Substitutions in a minibinder against an archaeal exonuclease domain-containing protein

The target was an exonuclease domain-containing protein from Archaea, of which the sequence used may represent a single domain.

Target sequence: MGDKIYVVETISDGSEGFPYDEILSIGVCAVDLDAGDFESVYDAYIQVEPKYVGKPKLDYAEKQGLEVAQLYNGTPLELVAKDFRAIVKDKFVTSYDIRQEFTKYLTNDPWDITFESHIMPSISSRQPISLRCKYPEEEPEIIRKAYRRMFKNDPANVGRDRSALALAQMASQIAIELRSRGKY

Starting binder, 66 residues: SRISREEIRRRAEALLEELERHGGNVRILDRVLNGLDDEDADRLFLELVEVYKEKVRRERRRRRRR

Here is the predicted structure of the unmutated complex.
Amino acid sequence: MGDKIYVVETISDGSEGFPYDEILSIGVCAVDLDAGDFESVYDAYIQVEPKYVGKPKLDYAEKQGLEVAQLYNGTPLELVAKDFRAIVKDKFVTSYDIRQEFTKYLTNDPWDITFESHIMPSISSRQPISLRCKYPEEEPEIIRKAYRRMFKNDPANVGRDRSALALAQMASQIAIELRSRGKY
Amino acid sequence: SRISREEIRRRAEALLEELERHGGNVRILDRVLNGLDDEDADRLFLELVEVYKEKVRRERRRRRRR
């Protein structure tokens, strides 16, 4: 199969998801598992003034890697959601943990892609159990922790952006490594 | 996974009904999924999405025929 898999990650301002929390950054990578590479295909911050988000929620987002200053120059939510949905339409889509991403956001308007894409199993479900995070307090840093457990050194050009794209890049590299081990 | 496809489907159908009775209570979803290993939890979640999509599509067809 030569089709690419699209890895979607978000940075949000809380653990509860819609409608209590909001996406602040979304990132997408197209992964060629057979070639063992990926490319970054979408990276957007949502336009919102930080004061309307509030410090506790901004602190939560910063644990995930958000750079608060970039919110001032973000893109309107409806445009981001429209562009995101167009990018993944008719694609095979996954996330590090689809149960979290889809339960919280990606089955809810304006982010809902369930009728327009082919949702694949979580990348996390293919990792050895010893590498999986099990506790709610790990949620903000779960992908970065999983990445560090899998790789001794950070690969070049992965996870450097202060946005959800960095998370998508890390998850993509985890998927590629799992494929090379015959697990994904 | 050790849970059969038929059992996953049955559980997904039951879970959708329970969620609808309780207004989509996230605690119910978490309780059921946390009782399974990650692979079976993914399988159940994906099947739940499919059952939901089938229900929505069926409802759309009924409205058009009227």

All structures and changes in binding described here were predicted by a computational model, and none was observed experimentally.

The first design changed two residues in the binder's third helix, Asp42 to Ile and Val56 to Phe. Asp42 had formed a salt bridge with target Arg99, hydrogen-bonded to Ser122 and Ser125, and rested against Ile98, while Val56 had touched target Phe115. The design scored far below the starting binder, which remained the incumbent. The model could not place the variant reliably on the target. Isoleucine can form neither side-chain hydrogen bonds nor salt bridges, so the loss of the carboxylate was a plausible cause, although the bulkier residue at 56 may have contributed.

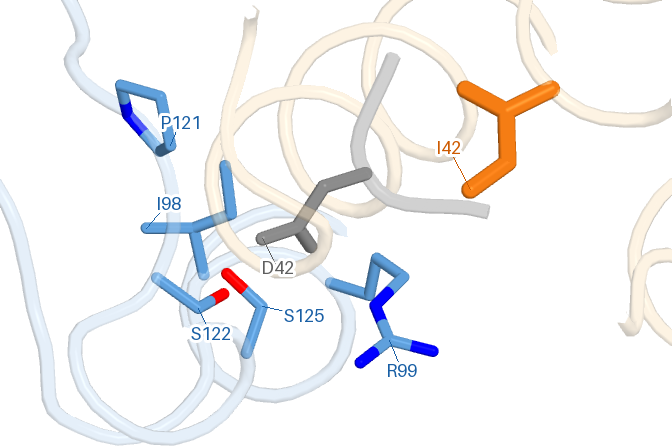
Asp42 to Ile, laid onto the earlier pose near target Ile98, Arg99, Ser122 and Ser125, with the old side chain in gray, the new one in orange and target residues in blue. Only one of the repeated predictions is pictured each time, with dashes for its possible hydrogen bonds; the text follows the consensus of the predictions, so the two can differ.

The next design combined Asp38 to Asn with Leu46 to Glu, also in the third helix. Asp38 had paired with target Arg99 and Arg132 and touched Ser125, and Leu46 had lain against target Ile98, Ile119 and Pro121. Together the substitutions were predicted to destabilize the complex severely, and both were dropped. No dependable binding arrangement emerged. Placing a charge against a nonpolar patch was probably costly, and asparagine could not preserve the salt bridges, but the two effects were not separated.

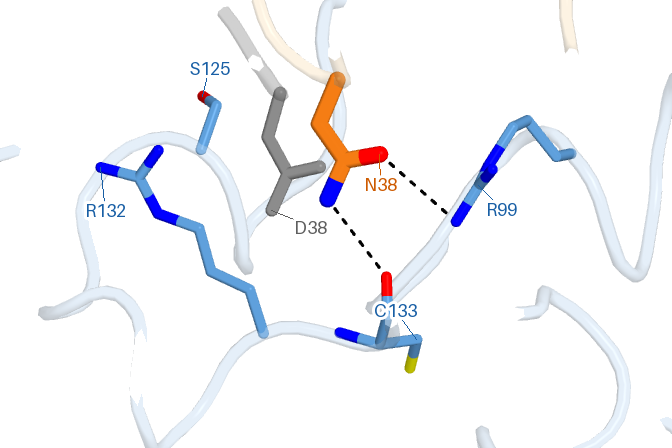
Asp38 to Asn, shown with target Arg99, Ser125 and Arg132.

Glu39 to His and Ala41 to Trp were then made in the same helix, where Glu39 had formed a salt bridge with target Arg126 and Ala41 had sat against target Arg99. By the model, this design was less likely to bind than the incumbent, and it was not kept. Its position on the target was also uncertain. Histidine removed a negative charge, and tryptophan may have been too large for the space that alanine had occupied.

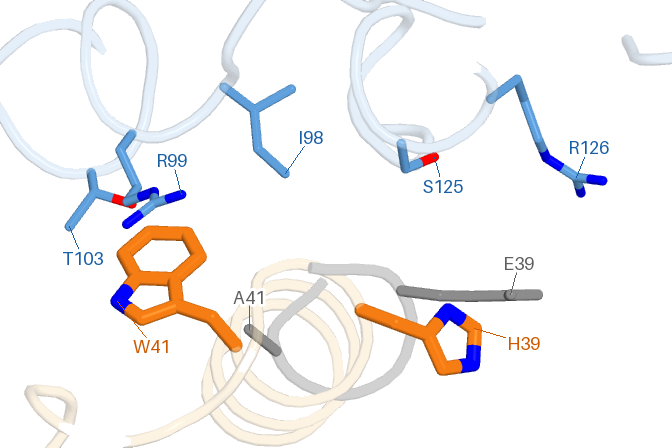
Glu39 to His and Ala41 to Trp, shown with target Ile98, Arg99 and Arg126.

In the binder's second helix, Val26 to Pro was paired with Asn34 to Asp. Neither original residue had made a persistent contact with the target. The pair was expected to help, and this design became the incumbent. Pro26 grazed the target loop of Phe18, Pro19 and Tyr20, and Asp34 came lightly against target Arg99. Elsewhere, binder Phe45 exchanged its contact with Arg99 for one with Thr103, Asp42 lost its salt bridge to Arg99, and Asp38 left Ser125. Proline is well tolerated at the start of a helix, where position 26 lay, and it may have stiffened that turn while offering its ring to the loop. This design alone did not show which substitution mattered.

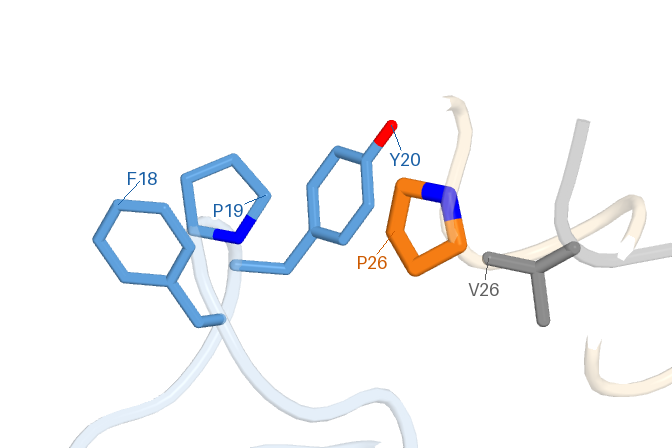
Val26 to Pro, shown with target Phe18, Pro19 and Tyr20.

Asp34 to Ser followed as a single substitution, at the residue that had been brushing target Arg99. The design scored about level with the incumbent, which was retained. Ser34 had no lasting contact with the target. The acid at 34 therefore seemed to contribute little in this background, pointing indirectly to Pro26 as the source of the preceding gain.

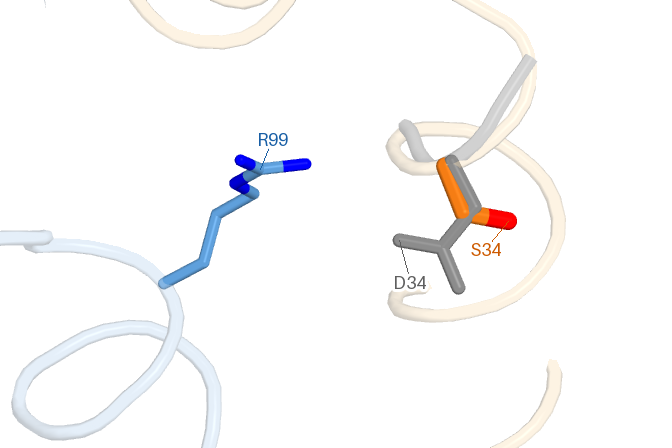
Asp34 to Ser, shown with target Arg99.

Another design changed only Asp42 to Lys. In the incumbent, binder Asp42 had touched target Ile98 and hydrogen-bonded to Ser125 and to Ser122, including its backbone, while lying close to the like charge of target Asp97. The substitution was expected to hurt greatly and was rejected. The model found no convincing placement for the variant. Although a positive charge might have suited Asp97, the lysine amine cannot accept hydrogen bonds. As with isoleucine, the result suggested that the site around Ser122 needed an acceptor.

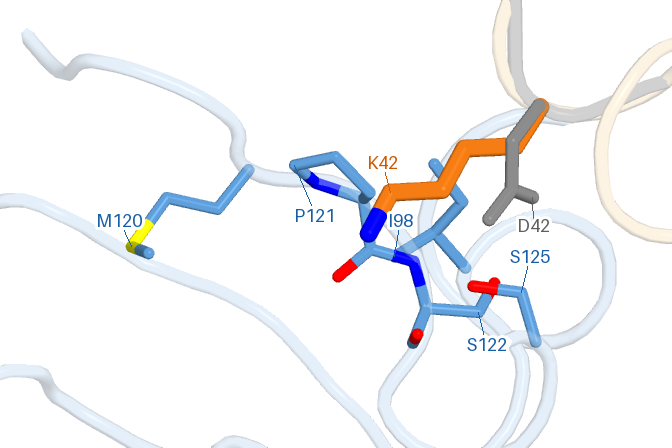
Asp42 to Lys, laid onto the earlier pose near target Ile98, Ser122 and Ser125.

The same position was next changed from Asp42 to Glu, again starting from an aspartate that had touched target Ile98 and bonded to Ser122 and Ser125 near Asp97. This design scored far above the incumbent and replaced it. Glu42 kept the hydrogen bonds to Ser122 and the contact with Ile98, added Pro121, gave up Ser125, and no longer had its charge close to Asp97. The extra methylene probably let the carboxylate serve Ser122 with less repulsion while supplying more nonpolar surface.

The rest of the modelled interface shifted as well. Binder Pro26 settled against target Pro19, Arg27 hydrogen-bonded to Tyr20, and Val49 gained contact with Thr114. Binder Asp38 lost its salt bridges to Arg99 and Arg132, and Ala41 parted from Arg99, so those interactions appeared dispensable.

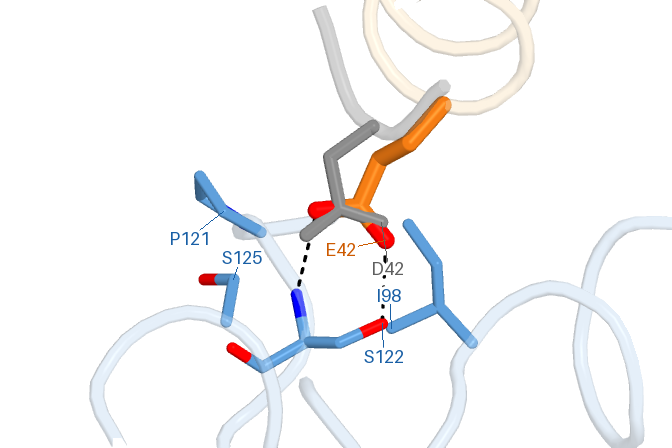
Asp42 to Glu, shown with target Ile98, Pro121, Ser122 and Ser125.

Tyrosine was then introduced in both the second and third helices, as Arg27 to Tyr and Val56 to Tyr. Arg27 had lain along target Tyr20 and hydrogen-bonded to it, and Val56 had rested on target Phe115. The pair was predicted to destabilize the complex and was not carried forward. Tyr27 made only glancing contact with Tyr20, without the hydrogen bond. Tyr56 still met Phe115, but its binder neighbor Arg57 no longer did. The rigid ring at 27 may have been unable to follow the path of the flexible arginine, and the ring at 56 may have crowded Arg57. Either could have accounted for the decline.

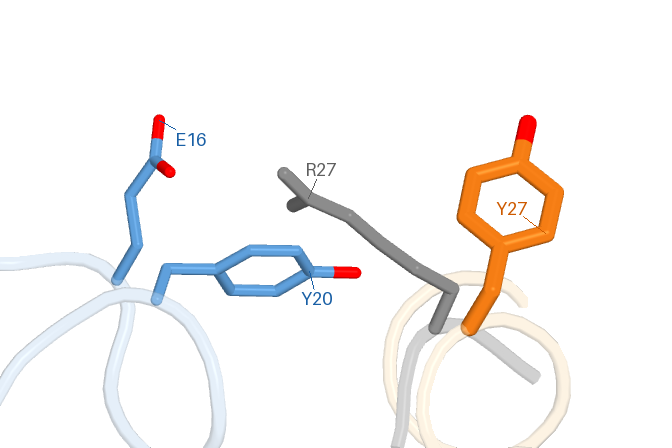
Arg27 to Tyr, shown with target Glu16 and Tyr20.

Gly35 to Arg, in the second helix, was combined with Asp38 to Ser, in the third. Neither residue had been in regular contact with the target in the incumbent. By the model, the design was more likely to bind, and it became the new incumbent with both substitutions. Arg35 and Ser38 did not engage the target either, so the contacts did not explain the gain. An effect on the binder's own conformation or charge was possible.

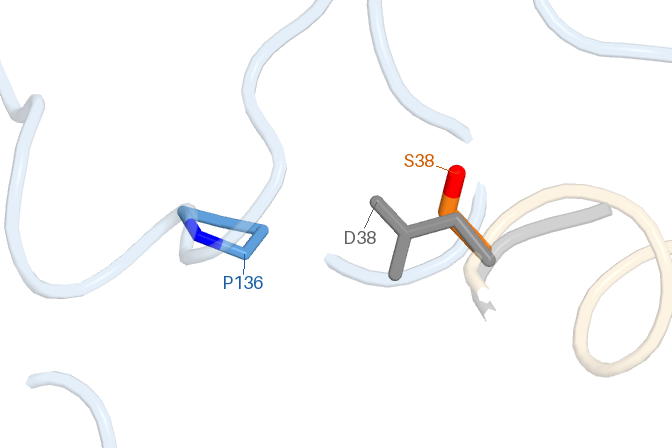
Asp38 to Ser, shown with target Pro136.

The following design carried Glu6 to Ala and Pro26 to Met. Glu6, in the binder's first helix, had stayed clear of the target, whereas Pro26 had fitted against target Phe18 and Pro19. It scored far below the incumbent and was set aside. Ala6 remained out of contact, and Met26 touched Phe18 but not Pro19. Position 26 was the likelier cause, being the only one of the two at the interface.

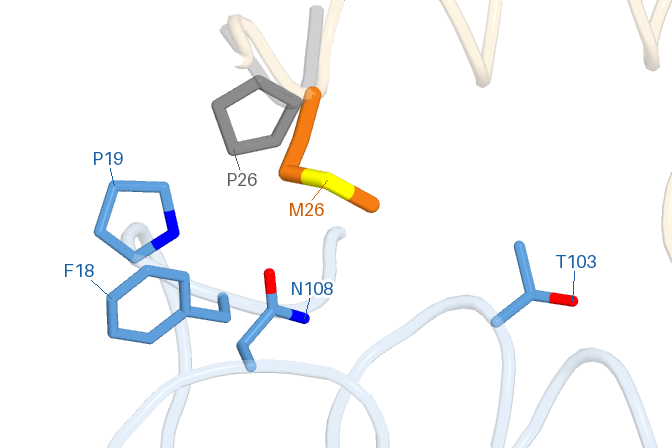
Pro26 to Met, shown with target Phe18, Pro19, Thr103 and Asn108.

Pro26 to Met was also combined with Arg27 to Ala. Beside the proline's contacts with target Phe18 and Pro19, Arg27 had by now formed a salt bridge with target Glu16 in addition to its interactions with Tyr20. A large destabilization of the complex was predicted, and the incumbent stood. Met26 again touched only Phe18, and Ala27 was too short to reach the target. The binder thus lost most of its hold on this loop, though the share due to Arg27 could not be determined.

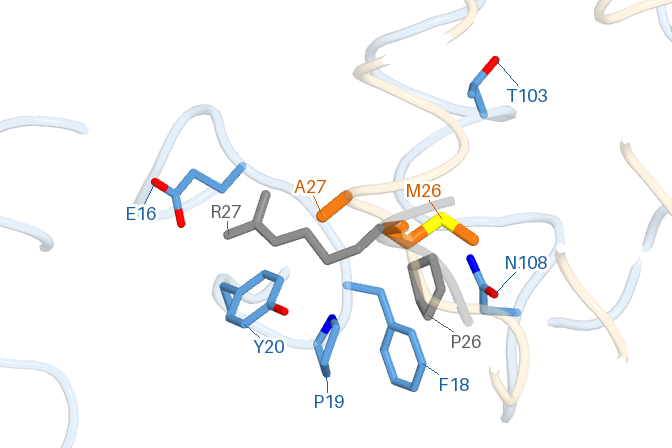
Pro26 to Met and Arg27 to Ala, shown with target Glu16, Phe18, Pro19 and Tyr20.

A further design joined Pro26 to Met with Glu39 to Asp. Pro26 had contacted target Phe18 and Pro19, while Glu39 no longer had a regular partner on the target. The combination was expected to hurt badly and was discarded. Met26 left the loop for target Thr103, and Asp39 formed a salt bridge with target Arg132. Any benefit from that ion pair was apparently too small to offset the change at 26.

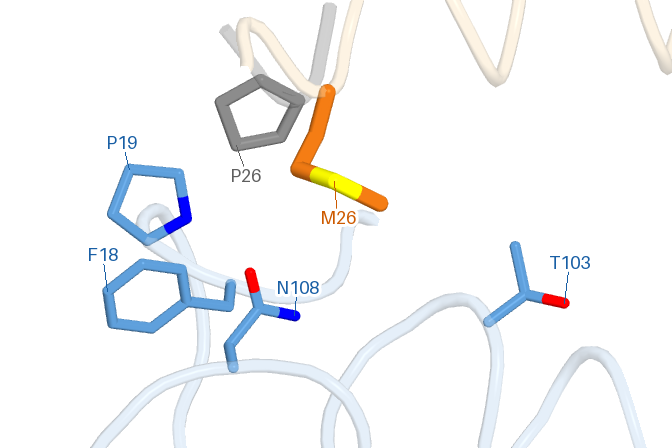
Pro26 to Met, shown with target Phe18, Pro19 and Thr103.

Pro26 to Met was then made alone, replacing the ring that had rested against target Phe18 and Pro19. The model rated this design much less likely to bind, and proline was kept. Met26 reached Phe18 and Thr103 but missed Pro19. This substitution was therefore sufficient for a large predicted loss, and the three preceding designs said little about their other substitutions. Since valine and methionine are both nonpolar, the advantage of proline probably lay in its compact ring and constrained backbone.

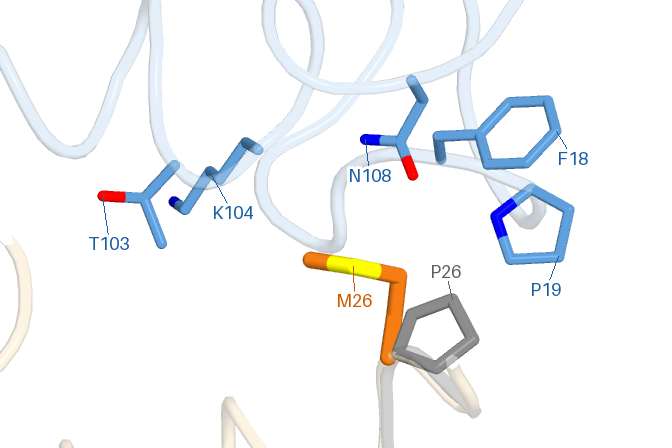
Pro26 to Met as a single substitution, shown with target Phe18, Pro19, Thr103 and Lys104.

Asp30 to Leu altered a residue in the binder's second helix that had formed a salt bridge with target Arg99. The predicted stability of the complex was essentially unchanged, and the incumbent stayed. Leu30 skimmed target Glu16, Thr103 and Lys104. Binder Arg27 traded its hydrogen bond to Tyr20 for one to the backbone of Glu16, and Leu33 lost contact with Arg99. Either the salt bridge was worth little or the new contacts compensated for it.

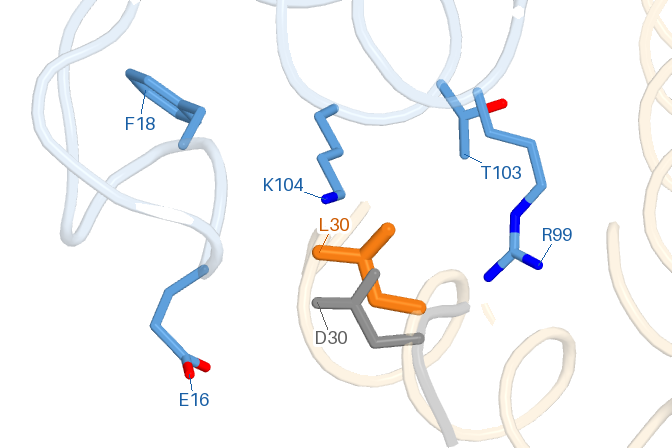
Asp30 to Leu, shown with target Glu16, Arg99, Thr103 and Lys104.

Asn25 to Gln was tested together with Arg60 to Gly. Asn25, in the loop before the binder's second helix, had not engaged the target, whereas Arg60, late in the third helix, had lain against target Phe115. The design scored below the incumbent and was not adopted. Neither new residue contacted the target. Glycine removed a side chain from Phe115 and tends to weaken helices, which made it the more probable cause, although an effect of Gln25 on the loop was not excluded.

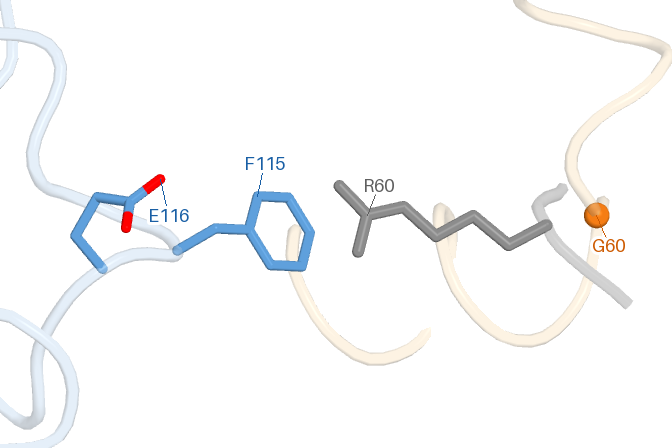
Arg60 to Gly, shown with target Phe115 and Glu116.

The best design overall carried Val26 to Pro, Asn34 to Asp, Gly35 to Arg, Asp38 to Ser and Asp42 to Glu. It scored far above the starting binder, and its interface was predicted with confidence.

Best design: SRISREEIRRRAEALLEELERHGGNPRILDRVLDRLDSEDAERLFLELVEVYKEKVRRERRRRRRR

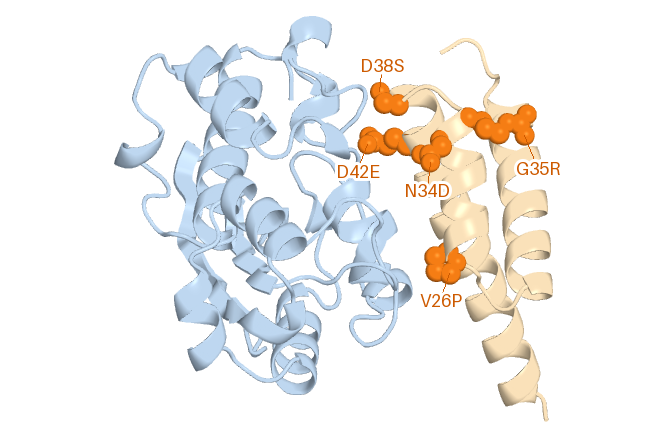
The whole final complex, with the target in pale blue, the binder in pale orange and side chains that differ from the start as orange spheres.

The predictions favored a binder that engaged this target through its second and third helices, and the clearest preferences were at binder positions 42 and 26. Position 42 called for a carboxylate able to hydrogen-bond to target Ser122, with glutamate much preferred to aspartate. Position 26 called for proline against target Phe18 and Pro19. Next to it, Arg27 reached target Glu16 and Tyr20, although its contribution was never isolated.

The modelled core was nonpolar, with binder Phe45 and Leu46 covering target Ile98, Phe102, Thr103 and Ile119 to Pro121, and Leu29 meeting Thr103. Farther along, binder Val49 and Tyr52 lay against target Thr114, while Lys53, Val56, Arg57 and Arg60 surrounded Phe115, and Lys53 also bonded to the backbone of Ser117. Binder Asp30 and Asp34 both paired with target Arg99 in the best design, yet each had been replaced at some stage with little predicted effect, and salt bridges from positions 38 and 39 were not needed.

The predictions argued most directly against lysine at 42 and methionine at 26. With less certainty, because they were tested only in pairs, they also disfavored isoleucine at 42, a charge at 46, tryptophan at 41, aromatic rings at 27 or 56, and glycine at 60.